A helical protein surface that mixes nonpolar and charged side chains poses a double problem: a binder must cover the first kind without stripping water from the second and leaving them unpaired. The site studied here, on a DUF4376 domain-containing protein from Rhizobiaceae, was such a surface, and the binder was a nanobody. All structures and binding outcomes described here were predicted by computation, and none was measured experimentally.

Target sequence: MDISKLVNSEDLFELNLAGPDTDELVGIRFMIRSAESDAVKRVVRQHSDKFLASRKKKLTASKVEAEYLDKAAASVASWDWGDHNWKGEKPECTFEKAREVLEEAAWIYDQVATASEDRANFTKSLAKGSAKP

Starting nanobody: QVQLVESGGGLVQAGGSLRLSCVVSGSVFSSNFMGWYRQAPGKQRELVAAIFSDGRTAYVDSVKGRFTISKDNAKKTVYLQMNSLKPEDTADYFCNLILPRRPPQFVWGQGTQVTVSS

A model of the two together, with the target as the first chain:
């Protein structure tokens, strides 16, 4: 295997949602981009550009929350709601709709953000550990 | 669970130098922003220097040209090189990162004391 290709931050990770406060899966699947992907990095850079351009260099909770919601929303490439709905429908996976879901459902946000930040989720073929079957 | 441990503080004469270190431990090193803050007795904690994931940095005016923030991602360590120290730099110095929680979780170390004598 070419070791230079072991980790690809543009690969998607399949997140099967667990319910709130449980390990039981609910039948909803999100396809997640790495926090190191170009799409996510662009969103993060937009927020740091605003901070660096600001005169006061003050970091508030609301600005940080907006950045992290935008970051998490950018990490959602697609979704499948299975037998479930969001507000009575199966919404199209857009940045705006993903941001809405993640803002209103902290239990989904936590899983999405964790999955996107875990570099191991974007490692090719060798899986965790280096042993082969 | 993320923890921050600062070191490198101490007593130094005015004009001297110190290098602070902040080691991040835990399962994931994942912050868009890391910062050094300081708090003098009777004052509010204030940002001193910040470094972003892309390597860009920011400083408060009172330390520009004297302090340099840097990081080593392999060692999960953020540094603050402090040169030309002044008595007014005397404070507790704190490392900070922010976890992507709802609400965002500001994680602080326990701090390291810097005392600059005249």
């Amino acid at each position: 295997m070419d070791i230079s290709k072991l980790v690809n931050s543009e690969d998607l990770f399949e997140l099967n949602l667990a319910g709130p406060d449980t390990d039981e899966l609910v039948g909803i699947r999100f396809m997640i981009r790495s926090a190191e992907s170009d799409a996510v990095k662009r969103v993060v850079r937009q927020h740091s550009d605003k901070f660096l351009a600001s005169r006061k260099k003050k970091l508030t909770a609301s600005k940080v929350e907006a950045e992290y919601l935008d970051k998490a929303a950018a990490s959602v490439a697609s979704w499948d709601w299975g037998d479930h709905n969001w507000k009575g429908e199966k919404p199209e996976c857009t940045f705006e709709k993903a941001r809405e879901v993640l803002e209103e459902a902290a239990w989904i946000y936590d899983q999405v953000a964790t999955a996107s930040e875990d570099r191991a989720n974007f490692t090719k073929s060798l899986a965790k550990g280096s042993a082969k079957p | 669970q993320v923890q921050l441990v600062e070191s490198g503080g101490g007593l130094v004469q005015a004009g001297g130098s110190l290098r602070l270190s902040c080691v991040v431990s835990g399962s994931v090193f994942s912050s868009n922003f890391m910062g050094w803050y300081r708090q003098a007795p009777g004052k509010q904690r204030e940002l001193v220097a910040a470094i972003f994931s892309d390597g860009r940095t920011a400083y408060v005016d009172s330390v520009k040209g004297r302090f340099t923030i840097s990081k080593d991602n392999a060692k999960k360590t953020v540094y603050l090189q402090m040169n030309s120290l002044k008595p007014e730099d005397t404070a507790d110095y704190f490392c900070n990162l922010i976890l992507p929680r709802r609400p965002p979780q500001f994680v602080w170390g326990q701090g390291t004391q810097v005392t600059v004598s005249s």

Residues are numbered sequentially along each chain, not by an antibody scheme. The starting nanobody engaged the target through its binding loops, CDR1, CDR2 and CDR3. Each variant was made from and compared with the baseline, the best design up to that point, and all substitutions were in the binder.

## Variant 1: S53G/P100A

S53G/P100A scored below the baseline and was not kept. Binder Ser53 in CDR2 had only grazed target Val44, whereas Pro100 in CDR3 had rested against target Tyr68 and hydrogen-bonded through its backbone to target Tyr109. The variant could not be placed reliably on the target. Both substitutions allow more backbone motion and may have loosened the loops.

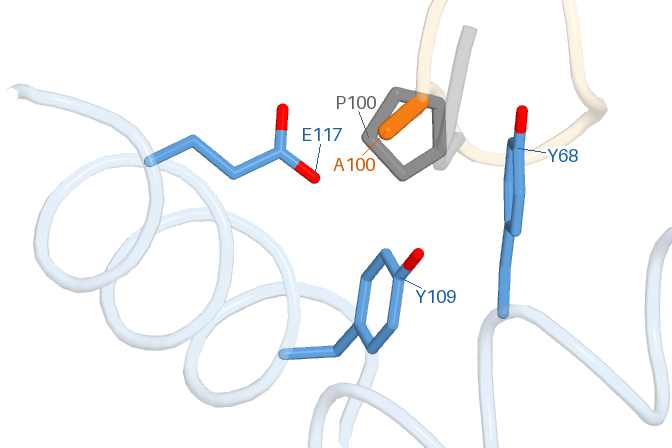
P100A is shown with the old side chain in gray, the new one in orange, and target Tyr68, Tyr109 and Glu117 in blue. Dashes in these pictures mark polar contacts in a single prediction; the text follows the consensus of the predictions, so the two can differ.

## Variant 2: R101G

R101G was predicted to be neutral, and the baseline stood. This CDR3 position only brushed target Tyr109, whether as arginine or glycine, suggesting that the long side chain contributed little. Elsewhere, binder Phe106 gained contact with target Val64, while binder Pro100 lost its backbone hydrogen bond to target Tyr109.

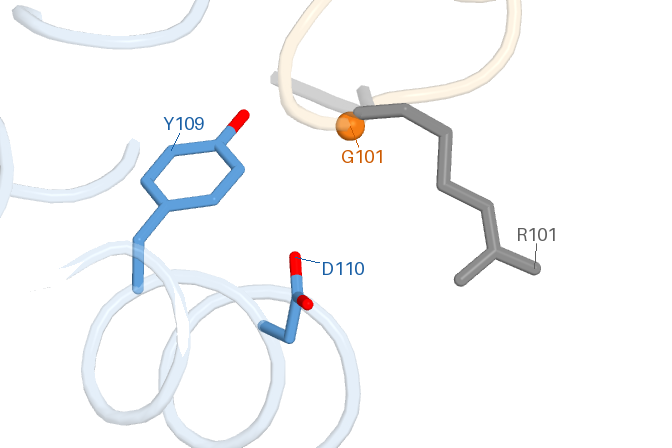
R101G is shown beside target Tyr109 and Asp110.

## Variant 3: F33E/I98L

F33E/I98L was computed to be strongly unfavorable and was discarded. Binder Phe33 in CDR1 had lain against target Leu59, and Ile98 in CDR3 against target Val64 and Tyr68, with a backbone hydrogen bond to the latter. No dependable binding geometry emerged. A carboxylate would plausibly be costly beside this nonpolar patch, although the altered branching at position 98 may also have mattered.

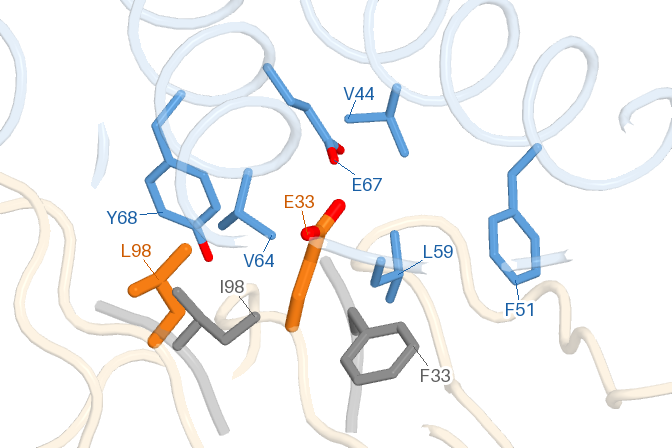
F33E and I98L are shown with target residues including Leu59, Val64 and Tyr68.

## Variant 4: A58V/R102V

A58V/R102V scored far below the baseline, which was retained. Binder Ala58 in CDR2 had touched target Lys57. Arg102 in CDR3 had formed a salt bridge with target Glu65, lain along target Leu69, Glu103 and Tyr109, and hydrogen-bonded to the target backbone at Leu102 and Glu103. Valine lacks that reach and polarity, a likely cost, but the variant's placement was uncertain and A58V could have shared responsibility.

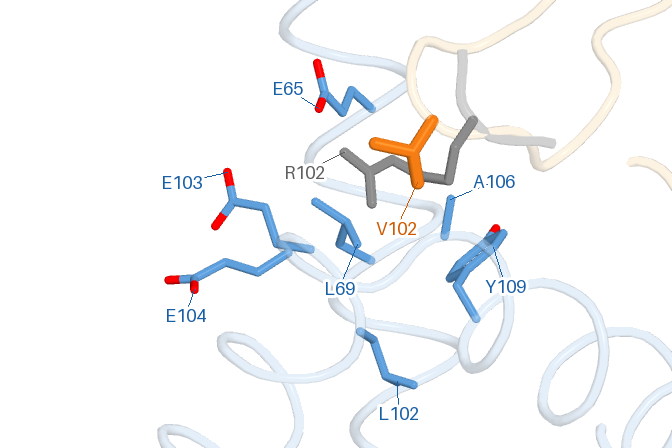
R102V is shown among target Glu65, Leu69, Leu102, Glu103 and Tyr109.

## Variant 5: L99F/P104H

L99F/P104H was expected to hurt binding severely and was set aside. Within CDR3, Leu99 had made only marginal contact with target Tyr68, while Pro104 had fitted against target Val64 and Glu65. Bulkier rings and the loss of proline's constraint may have distorted the loop, although there was no trustworthy model of the complex to confirm this.

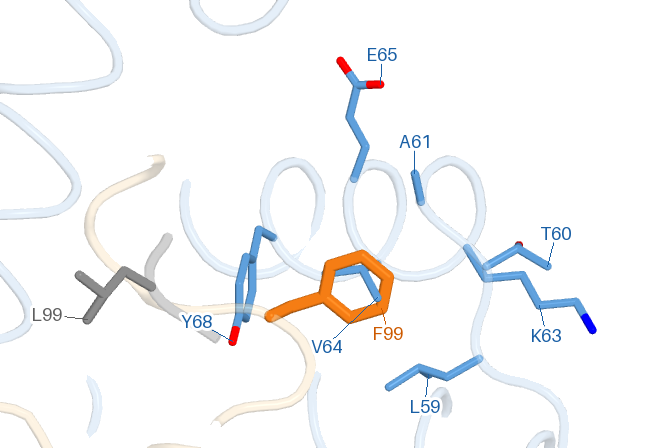
L99F is shown with the variant laid onto the baseline pose, near target Val64, Glu65 and Tyr68.

## Variant 6: F33L

F33L scored level with the baseline and was not adopted. Leucine preserved this CDR1 position's contact with target Leu59 and added packing and a backbone hydrogen bond to target Tyr68. Binder Ser31 gained a hydrogen bond to target Glu117, and binder Leu47 and Asp54 reached target Leu59 and Val44, respectively. However, binder Asn32 lost its packing against target Val44 and its hydrogen bonds to target Glu67 and Lys71, so gains and losses may have cancelled.

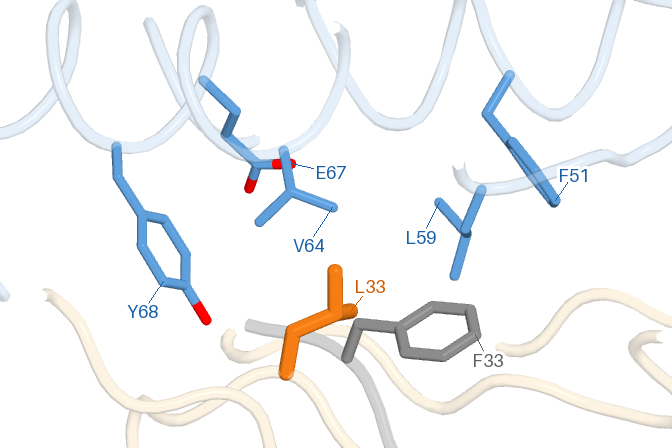
F33L is shown with target Phe51, Leu59, Val64 and Tyr68.

## Variant 7: S53A/I98R

S53A/I98R was predicted to be highly deleterious, leaving the baseline unchanged. The complex could not be modelled with confidence. Binder Ser53 had scarcely met target Val44, so the likelier cause lay in CDR3, where a long cation replaced the isoleucine covering target Val64 and Tyr68. The substitutions were not tested separately.

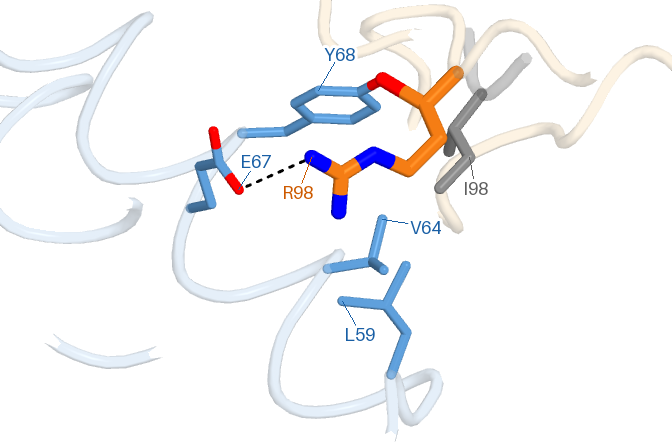
I98R is shown with target Leu59, Val64, Glu67 and Tyr68.

## Variant 8: P104Y

P104Y was computed to be unfavorable and was dropped. Proline at this CDR3 position had contacted target Val64 and Glu65, whereas tyrosine contacted Glu65 and Tyr68. Binder Asn32 again lost its contacts. New hydrogen bonds from the binder's Phe33 backbone and Ser53 to target Tyr68 and Glu67, respectively, apparently did not compensate. Proline's compact, rigid ring may have suited this spot better.

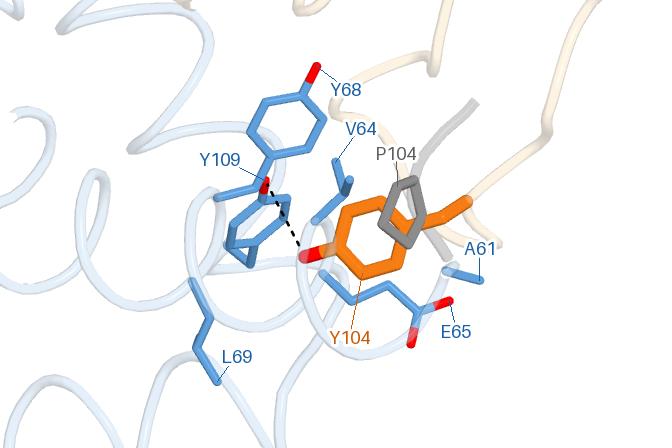
P104Y is shown beside target Val64, Glu65 and Tyr68.

## Variant 9: F33L/R102F

With F33L/R102F, the design scored below the baseline and went no further. Its position on the target was unresolved. Because F33L alone had been neutral, the loss probably arose at binder position 102, where phenylalanine could offer nonpolar surface to target Leu69 and Tyr109 but no polar partner to Glu65 or the target backbone.

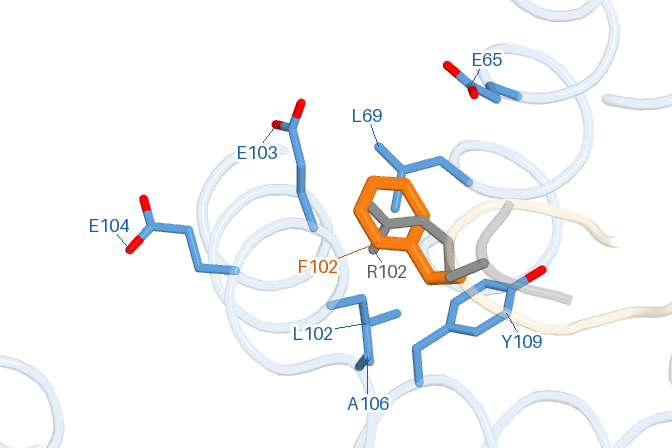
R102F is shown among target Glu65, Leu69, Glu103 and Tyr109.

## Variant 10: F52L

F52L scored far above the baseline and replaced it. Like phenylalanine, leucine at this CDR2 position sat against target Ser48, Phe51 and Leu52. Binder Ser53 gained a hydrogen bond to target Glu67 and binder Asp54 settled against target Ser48, while binder Asn32 gave up target Val44, Glu67 and Lys71. The smaller side chain may have let CDR2 seat more closely on the helix, though the contacts alone did not explain so large a gain.

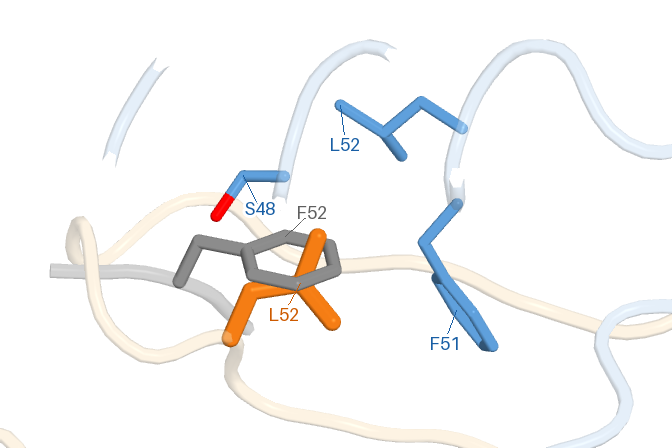
Binder substitution F52L is shown against target Ser48, Phe51 and Leu52.

## Variant 11: A58Y/R102E

A58Y/R102E was expected to hurt, so the F52L baseline remained. Binder Ala58 had by now been touching target Phe51, and tyrosine instead met target Leu52 and Lys57. Binder Glu102 held no persistent contact, forfeiting arginine's salt bridge to target Glu65 and its interactions with target Glu103, Ala106 and Tyr109. Binder Ile98 also shifted its packing from target Tyr68 to Leu59. Repulsion from the target's glutamates was a plausible cause, although an effect of A58Y could not be excluded.

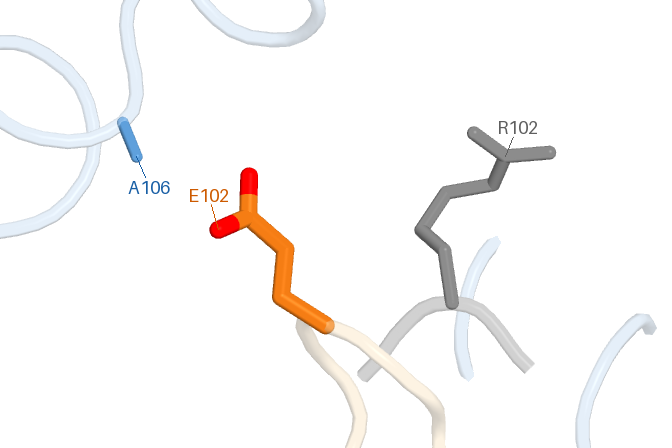
R102E is shown near target Ala106, with the previous binder laid onto the new pose.

## Variant 12: F29W/P104K

F29W/P104K was predicted to be strongly deleterious and was not carried forward. Binder Phe29 in CDR1 had leaned on target Glu117, and Pro104 in CDR3 on target Val64 and Glu65. Although lysine might have paired with Glu65, no reliable arrangement was found. This outcome fitted a preference for proline at position 104, but the larger tryptophan may also have interfered.

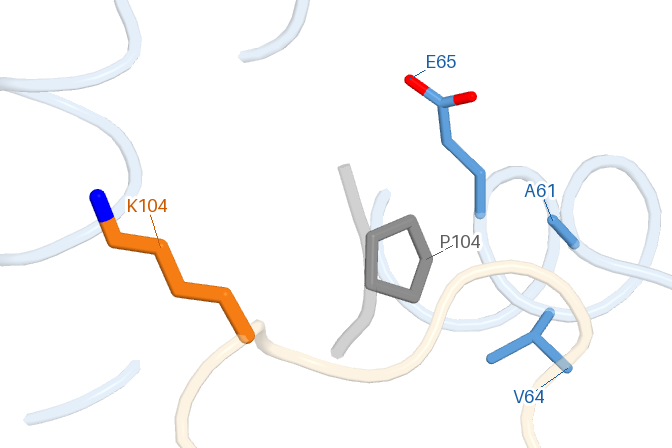
P104K is shown with the variant laid onto the baseline pose, beside target Ala61, Val64 and Glu65.

## Variant 13: N32V/F33L

N32V/F33L was computed to be highly favorable, and both substitutions joined F52L in the baseline. In CDR1, Asn32 had retained only a glancing contact with target Tyr68, and valine likewise just skimmed target Tyr68, Lys71 and Glu117. Binder position 33 exchanged target Leu59 for Val64 and Tyr68, gaining a backbone hydrogen bond to the tyrosine, and binder Ser30 formed hydrogen bonds with target Glu117.

Replacing an asparagine that had lost its polar partners may have eased burial of the loop. F33L had been neutral alone, but that test preceded F52L, so neither substitution could be credited separately.

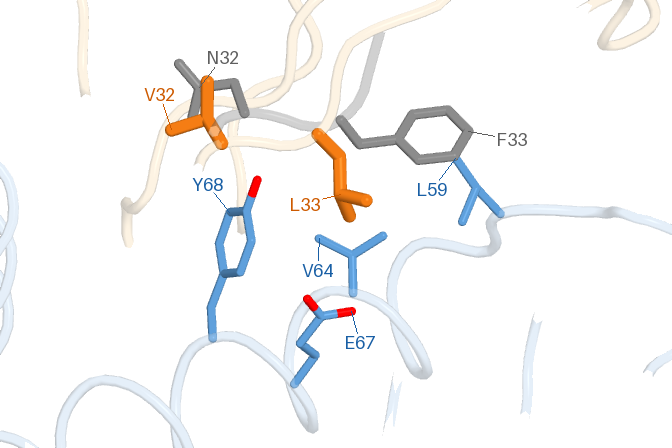
N32V and F33L are shown with target Leu59, Val64, Glu67 and Tyr68.

## Variant 14: S30G/S31T

S30G/S31T was expected to make little difference and was not retained. In CDR1, glycine lost the hydrogen bonds that Ser30 had made to target Glu117, and Phe29 also lost its packing there. Threonine preserved binder Ser31's hydrogen bonds to target Lys71 and Glu117 and added contact with target Ala35. Either the Ser30 bonds were worth little or threonine offset their loss.

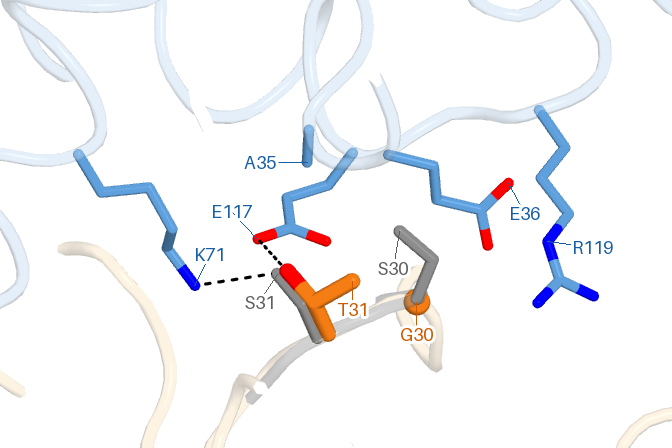
S30G and S31T are shown near target Ala35, Lys71 and Glu117.

## Variant 15: R102Q/F106W

R102Q/F106W was predicted to be beneficial, and the variant became the baseline. In CDR3, Gln102 replaced the salt bridge to target Glu65 with a hydrogen bond and kept the packing against target Leu69, Glu103, Ala106 and Tyr109, though not the bonds to the target backbone. Binder Phe106 had touched target Ala61, whereas tryptophan spread over target Leu59, Thr60 and Val64. Binder Pro104 gained contact with target Tyr68, and binder Ser30 lost hydrogen bonds to target Glu117.

Glutamine may have preserved enough of arginine's reach and polarity while the indole covered more nonpolar surface, but their contributions were not separated.

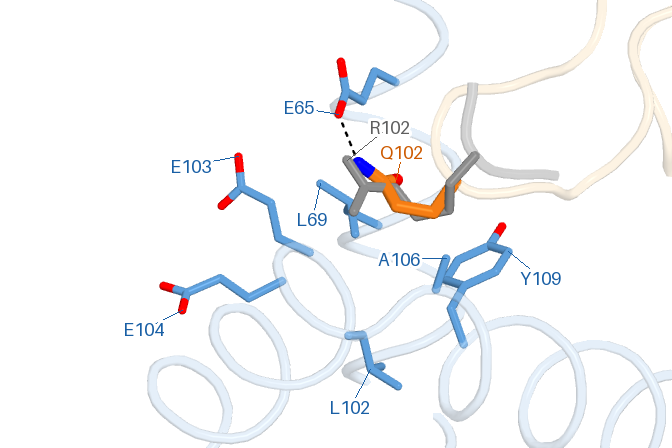
R102Q is shown among target Glu65, Leu69, Glu103, Ala106 and Tyr109.

## The resulting interface

The best design carried N32V/F33L/F52L/R102Q/F106W. It scored far above the starting nanobody, and its interface was predicted with confidence.

Final sequence: QVQLVESGGGLVQAGGSLRLSCVVSGSVFSSVLMGWYRQAPGKQRELVAAILSDGRTAYVDSVKGRFTISKDNAKKTVYLQMNSLKPEDTADYFCNLILPRQPPQWVWGQGTQVTVSS

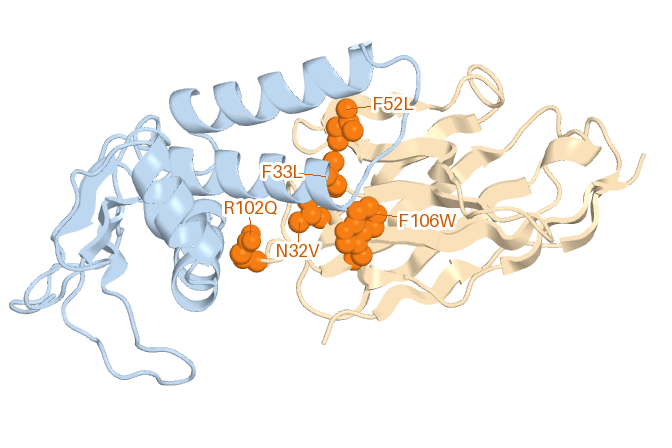
The whole final complex is shown with the target in pale blue, the binder in pale orange and the substituted side chains as orange spheres.

The predictions favored a nonpolar center over target Val64 and Tyr68, formed by binder Leu33, Ile98, Pro100 and Pro104 and extended toward target Leu59 by binder Trp106. At binder position 52, facing target Ser48, Phe51 and Leu52, they preferred leucine to phenylalanine, the only gain traced to a single substitution.

Around this center, the favored design supplied polar partners: binder Ser31 for target Lys71 and Glu117, binder Ser53 for target Glu67, and binder Arg56 for target Asp49. Binder position 102 appeared to need a long hydrogen-bond donor, arginine or glutamine, that could reach target Glu65 while lying along target Leu69 and Tyr109.

The predictions disfavored designs with a charge at binder position 33 or 98, with valine, phenylalanine or glutamate at 102, or with Pro100 or Pro104 replaced. Most of these cautions rested on paired substitutions, and only the case for keeping Pro104 had support from a substitution tested alone.